Interviewer: How does a binder cover a site where small nonpolar side chains sit among arginines, acidic residues and exposed loop backbone? That is the problem posed by our target, a beta-lactamase hydrolase-like protein phosphatase-like domain-containing protein from Oceanospirillaceae.

The target sequence, possibly a single domain, is: MSNVVQLDDSYFVAPQLVEADLVSLKSQGFERIINNRPEAESADQPAGESIRAAAEVLGMEYVSNAIDLSKLSQEQVDFQRTALLENKKTLAFCRTGTRSSVLWVLLENGKGGESSDLIAYVSGKGFDLSRCAVAMAPLLKV

The starting minibinder is: SNPAEERRLRRIYSKYSLEELRRELRKLAEEIKRYQEEYERSGGDERVAELYRKDMMKFRVIADLLMESGVKKSKDLARELKEEFFYF

Here is the predicted structure of the unmutated complex.
């Protein structure tokens, strides 16, 4: 079972899931899986399709919003925001959970949260965003 | 993103040999690392961020071309350096 970290009441992050994790996530009350990892980043990476199929068989919504920090854009932030409009217990994953945490910071900042406070918060949860700072900067609201 | 700039860069770099692309990719990796450090030390200097973003776009275009080549040495280098900068 991957290490699941709670960021807010409805938004949780985790490293790469495997198909077997989905039964446990369903039993924990998760209603939505968001895959923030591009396909084929690693040779041993499960296909996103296997995760999608397992999630949907169990009745969980599945969303793909792949994040590559070299191409992080407002479109991807907006897509994540739209995916979260219906309030459901959500697990977002990538390789380590870091990119899914970046998206959470950008969404909370867009709602008025102070970026430095949000970055410190996720750092306290184990996600160091310092190497993401340049990619995030143009997407942060003042 | 800037699709027109990406297409322009791809047209330019597709004329390079694989050896030239590998050399340029290593150079960009070092520059990107330096800009990341400089951005942090400067407290968020936007001029440094712009240089970083320009190099990152070049890096991604070249890495894509190396992956598409089918040549093991070129693909291995591209994969190794992408893991350093994108996959944490």
């Amino acid at each position: 079972m991957s290490n699941v970290v709670q960021l807010d009441d409805s938004y949780f992050v985790a490293p790469q899931l495997v198909e077997a994790d989905l039964v446990s996530l369903k039993s924990q009350g998760f209603e939505r899986i968001i895959n923030n990892r591009p396909e084929a980043e690693s040779a041993d990476q499960p296909a996103g399709e296997s995760i999608r199929a397992a999630a949907e068989v169990l009745g969980m919504e599945y969303v793909s919003n792949a994040i590559d920090l070299s191409k992080l854009s407002q479109e991807q932030v907006d897509f994540q925001r739209t995916a979260l409009l219906e309030n459901k217990k959500t697990l977002a994953f990538c390789r380590t959970g870091t990119r899914s945490s970046v998206l959470w910071v950008l969404l909370e900042n867009g709602k008025g949260g102070e970026s430095s406070d949000l970055i410190a918060y996720v750092s306290g949860k184990g996600f160091d965003l310092s190497r993401c700072a340049v990619a995030m900067a143009p997407l942060l609201k003042v | 993103s800037n699709p027109a700039e990406e297409r322009r860069l791809r047209r330019i770099y597709s004329k390079y040999s694989l050896e030239e692309l590998r050399r340029e990719l290593r150079k960009l990796a070092e520059e990107i690392k330096r800009y990341q450090e400089e951005y942090e030390r400067s407290g968020g200097d936007e001029r440094v961020a712009e240089l970083y973003r320009k190099d990152m776009m070049k890096f991604r275009v070249i890495a894509d071309l190396l992956m598409e080549s089918g040549v093991k040495k070129s693909k291995d280098l591209a994969r190794e350096l992408k893991e350093e900068f994108f996959y944490f």

Designer: Nonpolar surface generally needs a close fit, while buried polar groups need partners, and the starting binder has no reliably modelled placement on the target. All structures and outcomes here, whether gains, losses or no change, are computational predictions rather than measurements.

Interviewer: What does Arg53Phe do in the binder's third helix?

Designer: The modelled interaction gets stronger, and this mutant becomes the working design. The binder now takes a defined position, with Phe53 against target Val134, Ala135 and Pro138. An aromatic ring plausibly suits that nonpolar helical patch better than a charged arginine.

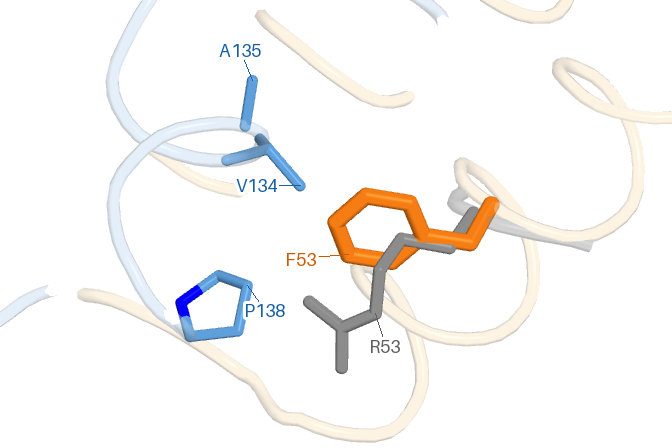
Arg53Phe is shown with the old side chain in gray, the new one in orange, and target Val134, Ala135 and Pro138 in blue. Each close-up shows one of several predicted models, with close polar atoms joined by dashes; some don't hold up in repeat predictions, and the text doesn't count them.

Interviewer: What about Phe86His/Phe88Tyr, in the fourth helix and the tail after it?

Designer: The pair is predicted to impair binding and is dropped. Phe86 lies against target Ser70, while Phe88 touches target Arg131 and hydrogen-bonds through its backbone to target Thr96. With both rings more polar, the binder cannot be placed reliably, and neither substitution can be blamed alone.

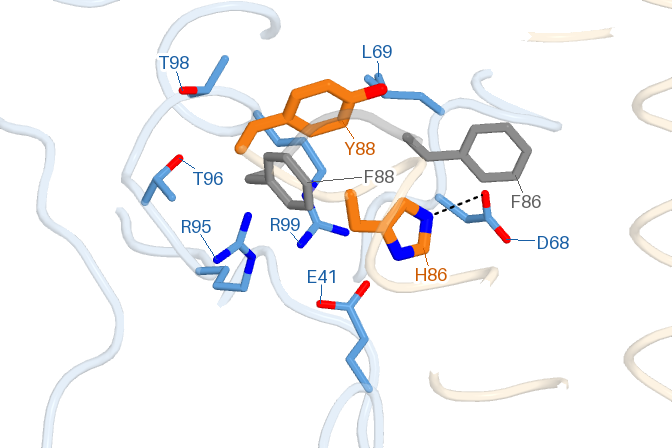
Phe86His/Phe88Tyr appears near target Asp68, Leu69, Arg95, Thr96 and Arg99.

Interviewer: And Glu40Val, in the second helix?

Designer: That is a far better predicted binder, so Val40 is kept. The glutamate only grazes target Ser130 and Arg131, whereas valine settles against that serine. A compact nonpolar group may be easier to bury here than a carboxylate, though so small a contact change hardly explains the size of the gain.

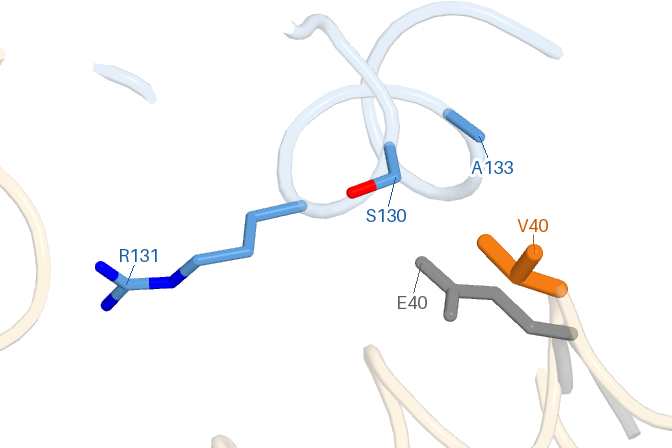
Glu40Val is drawn beside target Ser130, Arg131 and Ala133.

Interviewer: How does Phe85Leu fare in the fourth helix?

Designer: It is predicted to be advantageous and joins the working design. Either side chain merely brushes target Arg131, so the effect may be indirect. Binder Tyr39 gains target Ala137, and binder Lys33 meets target Arg131 despite their like charges, while binder Phe53 loses target Val134 and Ala135.

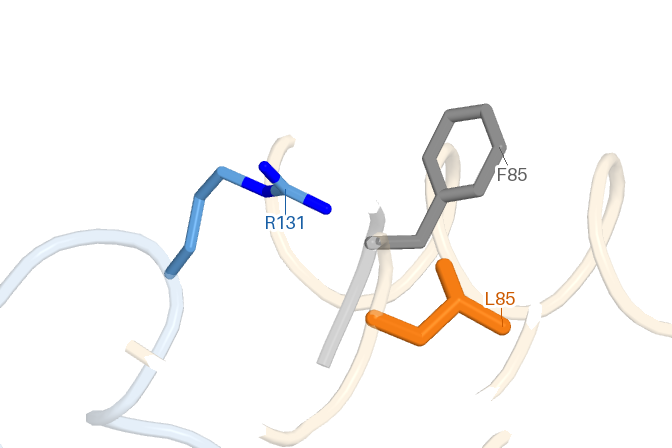
Phe85Leu is shown with target Arg131.

Interviewer: What happens with Tyr39Ser, in the second helix?

Designer: The modelled interaction gets much weaker, so tyrosine stays. Its ring spans target Ala133, Val134 and Ala137, of which serine reaches only the valine. A short polar side chain probably leaves too much of this patch uncovered.

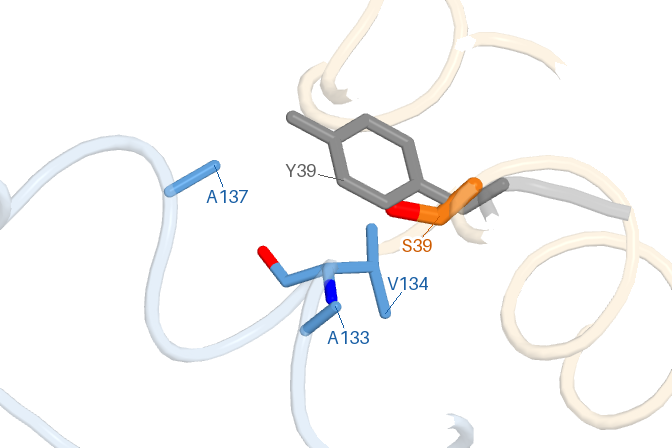
Tyr39Ser faces target Ala133, Val134 and Ala137.

Interviewer: And Tyr52Ile, in the third helix?

Designer: It is predicted to be very damaging and is set aside. Tyrosine covers target Val134 and Ala135, but isoleucine keeps only the first. The hydrogen bond from binder Gln36 to target Arg131 also goes. Being hydrophobic seems insufficient without the ring's reach.

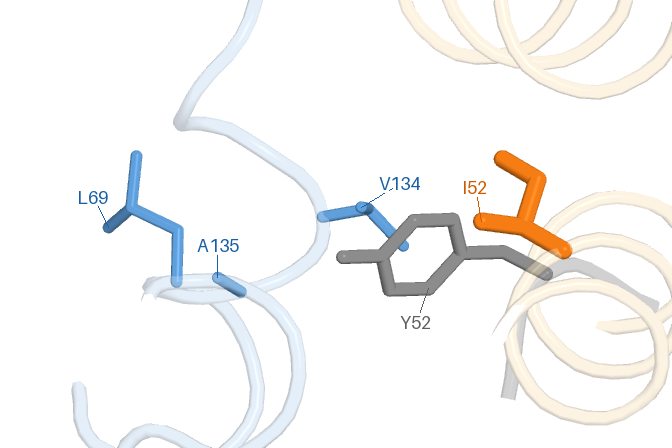
Tyr52Ile appears with target Leu69, Val134 and Ala135.

Interviewer: What does Phe88Asn do at the binder's C-terminus?

Designer: It gives a poorer predicted binder, so we keep phenylalanine. In the working design, that residue nestles among target Leu69, Thr98, Arg131 and Cys132. Asparagine retains only the threonine from that group, and an added backbone hydrogen bond to target Thr96 apparently fails to compensate.

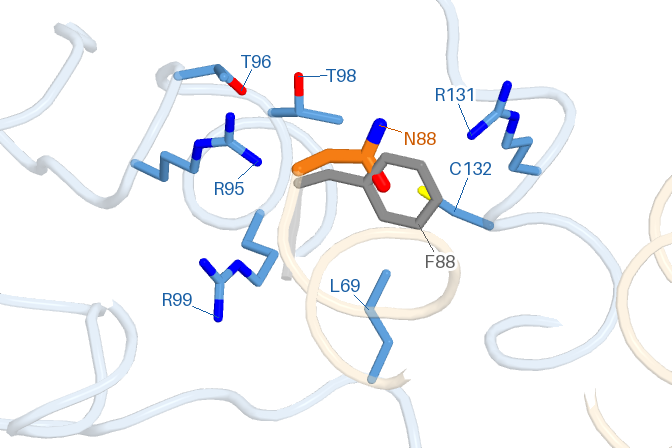
Phe88Asn is drawn among target Leu69, Thr96, Thr98, Arg131 and Cys132.

Interviewer: How about Tyr39Val?

Designer: This is predicted to impair binding severely, and the working design stands. Like serine, valine touches target Val134 but misses Ala133 and Ala137. Since one replacement is polar and the other nonpolar, lost size looks like the shared problem.

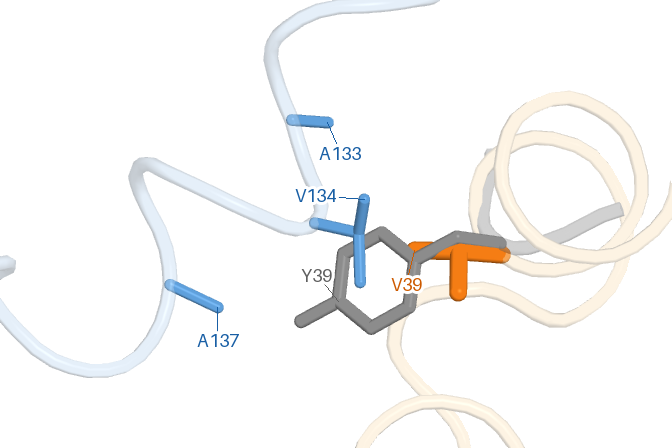
Tyr39Val is shown opposite target Ala133, Val134 and Ala137.

Interviewer: What follows from Phe86Gly?

Designer: A much weaker modelled interaction, so it is not adopted. Phenylalanine rests on target Leu69 and Ser70, while glycine only skims target Leu69 and Arg131. Binder Lys33 and Gln36 also lose contacts with that arginine. Beyond removing the ring, glycine may loosen the fourth helix.

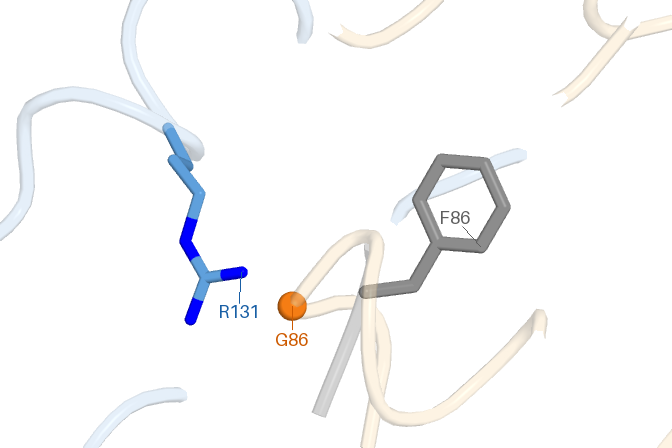
Phe86Gly is shown near target Arg131, with the old binder laid onto the new pose.

Interviewer: And Tyr39Arg?

Designer: The mutant is a far poorer predicted binder and is discarded. Where tyrosine covers target Ala133, Val134 and Ala137, arginine makes no lasting contact, and binder Val40 loses target Ser130. Length alone seems inadequate, perhaps because this patch offers a charge no partner.

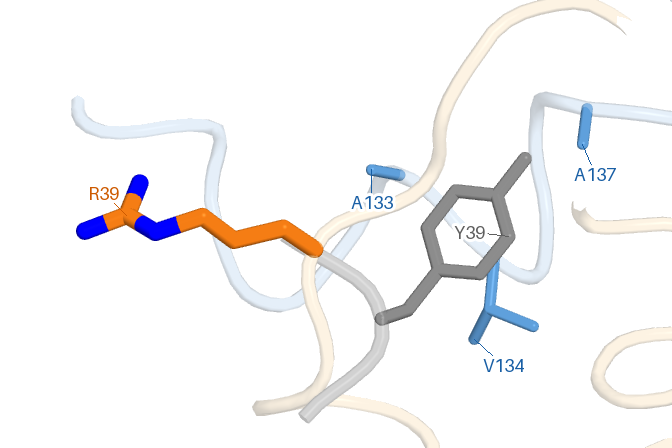
Tyr39Arg appears beside target Ala133, Val134 and Ala137.

Interviewer: What is the prediction for Phe88Lys?

Designer: It is predicted to be highly damaging, so Phe88 remains. Lysine still touches target Thr98 but gives up the ring's packing against target Leu69, Arg131 and Cys132. It also brings a positive charge close to that arginine, which may be why it fares worse than asparagine.

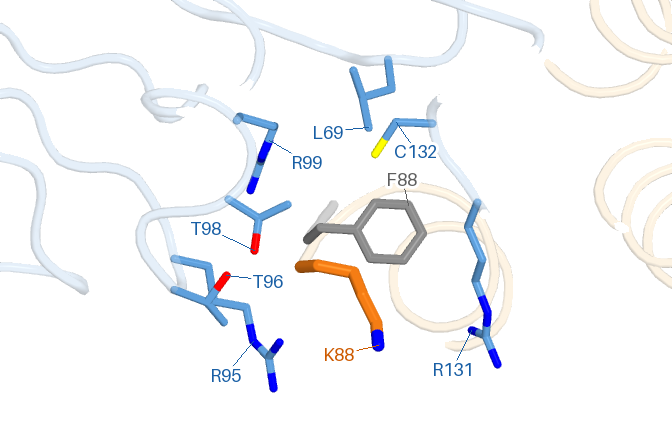
Phe88Lys is drawn with target Leu69, Thr98, Arg131 and Cys132.

Interviewer: What about Tyr39Ile/Arg79Met, in the second and fourth helices?

Designer: The modelled interaction gets far weaker, and neither is kept. No dependable bound arrangement emerges. Binder Arg79 has no stable target contact in the working design, so losing tyrosine's cover of the target helix is the likelier cause, but the pair cannot establish that.

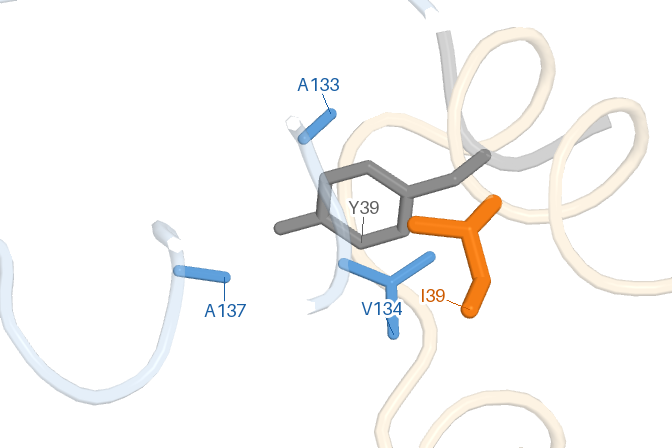
Tyr39Ile is shown with target Ala133, Val134 and Ala137.

Interviewer: And Tyr52Met/Glu83Asn, in the third and fourth helices?

Designer: Together they are predicted to impair binding greatly, so both are dropped. Methionine holds target Val134 but loses Ala135, as isoleucine does. Binder position 83 trades a faint touch on target Arg95 for a hydrogen bond to the backbone of target Glu41. Their separate effects are unknown.

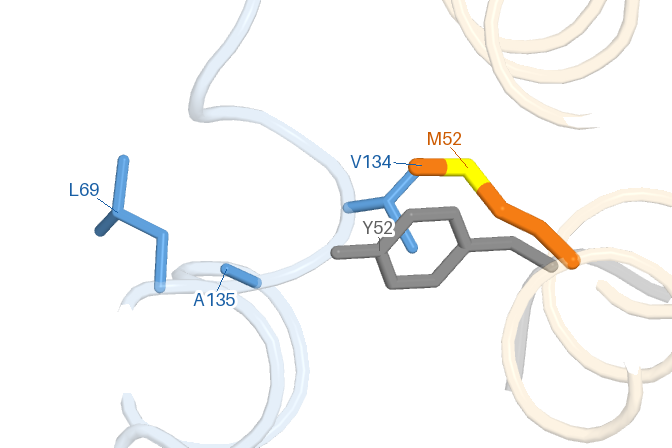
Tyr52Met appears near target Leu69, Val134 and Ala135.

Interviewer: How do Tyr39Ser/Phe88Asn behave in combination?

Designer: They make a much poorer predicted binder, which is not carried forward. Each alone reduces packing but leaves a defined complex, whereas together they leave the binder's position uncertain. Removing rings from separate parts of the interface probably leaves too little to anchor it.

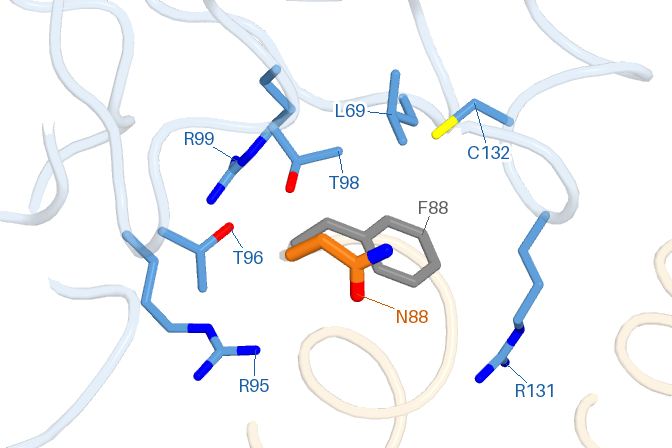
Phe88Asn is shown amid target Leu69, Thr98, Arg99, Arg131 and Cys132.

Interviewer: What does Leu85Val/Tyr87Asn do, where the fourth helix leads into the tail?

Designer: It is predicted to improve binding and becomes the working design. Leu85 hardly reaches target Arg131, but the Val85 backbone hydrogen-bonds to it. Tyr87 lies against target Glu41, Asp68 and Arg99. Asn87 keeps the latter two and forms hydrogen bonds with target Asp68, the backbone of target Leu69 and, through its own backbone, target Arg99. Binder Lys82 also gains a salt bridge to target Asp68. A small amide may fit this polar area well, though the credit belongs to the pair.

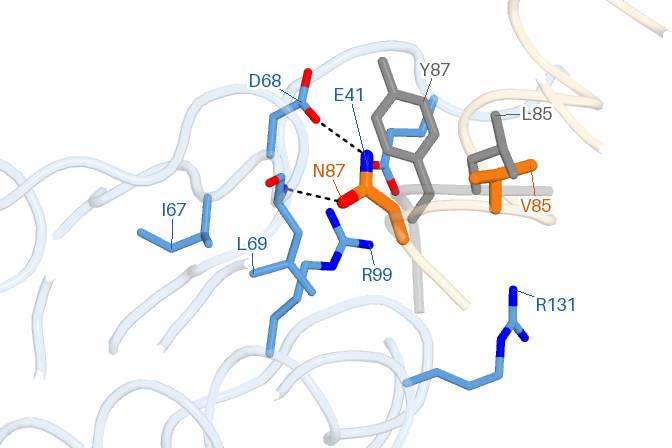
Leu85Val/Tyr87Asn is drawn with target Glu41, Asp68, Leu69, Arg99 and Arg131.

Interviewer: And Phe53Lys/Glu83Lys?

Designer: The modelled interaction gets weaker, so both are rejected. Phe53 contacts target Val134 and Pro138, while Lys53 finds no steady partner. Lys83 still lies against target Arg95 but cannot form glutamate's salt bridge with it. Either loss could contribute.

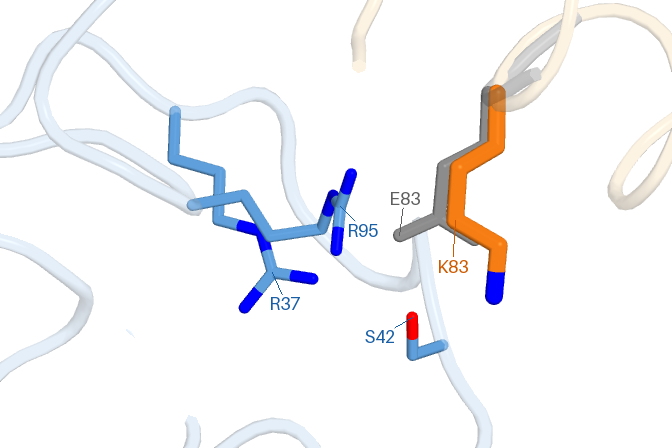
Glu83Lys appears with target Arg37, Ser42 and Arg95.

Interviewer: How does Arg60His/Phe88Ser fare, in the third helix and tail?

Designer: It is predicted to be severely damaging and is left out. Histidine keeps arginine's contact with target Lys71 but loses both the packing against target Ser70 and the hydrogen bond to its backbone. Binder Ser88 retains the backbone hydrogen bond to target Thr96 without covering target Arg131 and Cys132. The cost may come from both positions.

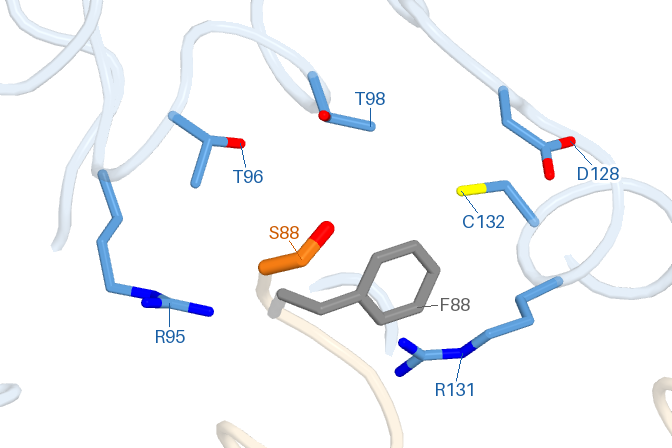
Phe88Ser is shown near target Thr96, Thr98, Arg131 and Cys132.

Interviewer: What about Phe88Leu?

Designer: That is a poorer predicted binder, and phenylalanine stays. Leucine lies against target Thr98 and Arg99 instead of Arg131 and Cys132, and binder Gln36 and Val85 lose their hydrogen bonds to target Arg131. The flat ring may help hold that arginine in place.

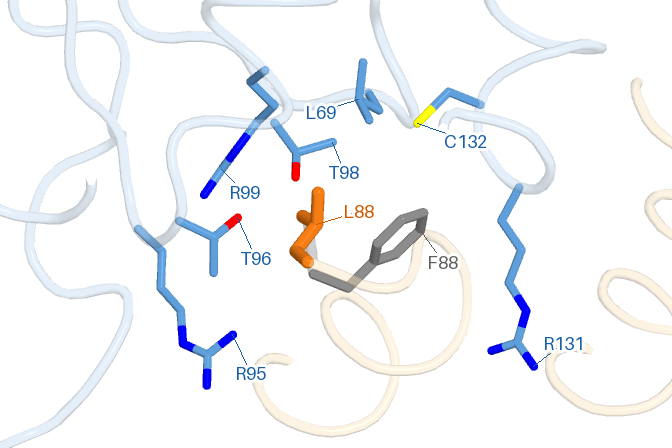
Phe88Leu is drawn among target Thr98, Arg99, Arg131 and Cys132.

Interviewer: And Tyr52Val/Val85Trp?

Designer: The pair is predicted to impair binding sharply and is not kept. Val52 touches target Val134 but misses Ala135. Trp85 leans on target Arg131 in place of the earlier backbone hydrogen bond, and binder Asn87 loses its hydrogen bond to target Asp68. Shortening position 52 probably matters again, although tryptophan's bulk could add to the cost.

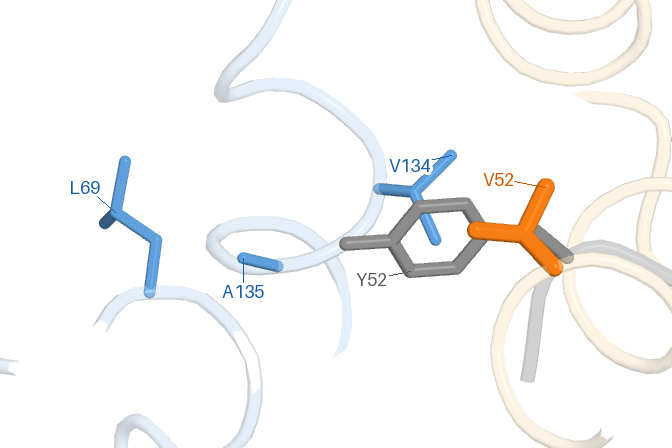
Tyr52Val appears beside target Leu69, Val134 and Ala135.

Interviewer: Which design comes out best overall?

Designer: The one that differs from the start by Glu40Val/Arg53Phe/Phe85Val/Tyr87Asn. It is a far better predicted binder than the starting sequence, with a confidently modelled interface.

Its sequence is: SNPAEERRLRRIYSKYSLEELRRELRKLAEEIKRYQEEYVRSGGDERVAELYFKDMMKFRVIADLLMESGVKKSKDLARELKEEVFNF

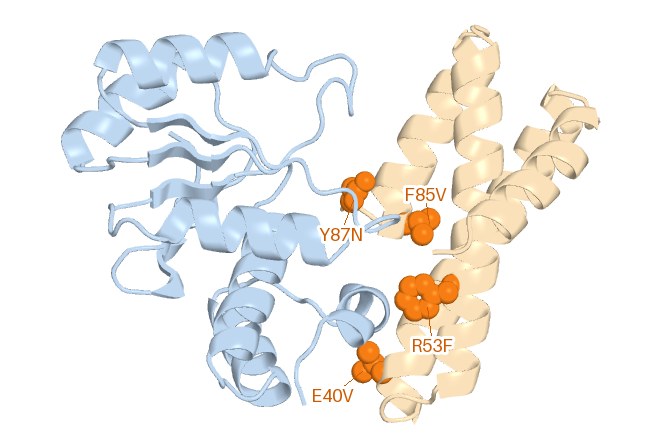
The whole final complex shows the target in pale blue and the binder in pale orange, with side chains that differ from the start as orange spheres.

Interviewer: So what does this target want from a binder?

Designer: The predictions favor aromatic rings over the target's nonpolar stretch from Ala133 to Pro138, supplied by binder Tyr39, Tyr52 and Phe53, with a compact Val40 against target Ser130. They also favor binder Phe86 on target Leu69 and Ser70, and binder Phe88 against target Arg131 and Cys132.

Around those rings, the preferred model uses polar partners. Binder Gln36 and the Val85 backbone hydrogen-bond to target Arg131, binder Asn87 and Lys82 engage target Asp68, binder Glu83 pairs with target Arg95, and binder Arg60 reaches the backbone of target Ser70. Their individual worth is less certain, because none is isolated by a single substitution. At binder position 85, an aliphatic side chain appears preferable to a ring.

The predictions argue against shrinking the rings at binder positions 39, 52, 86 and 88, even to other nonpolar residues, and against placing positive charge on the nonpolar patch or at position 88 beside target Arg131.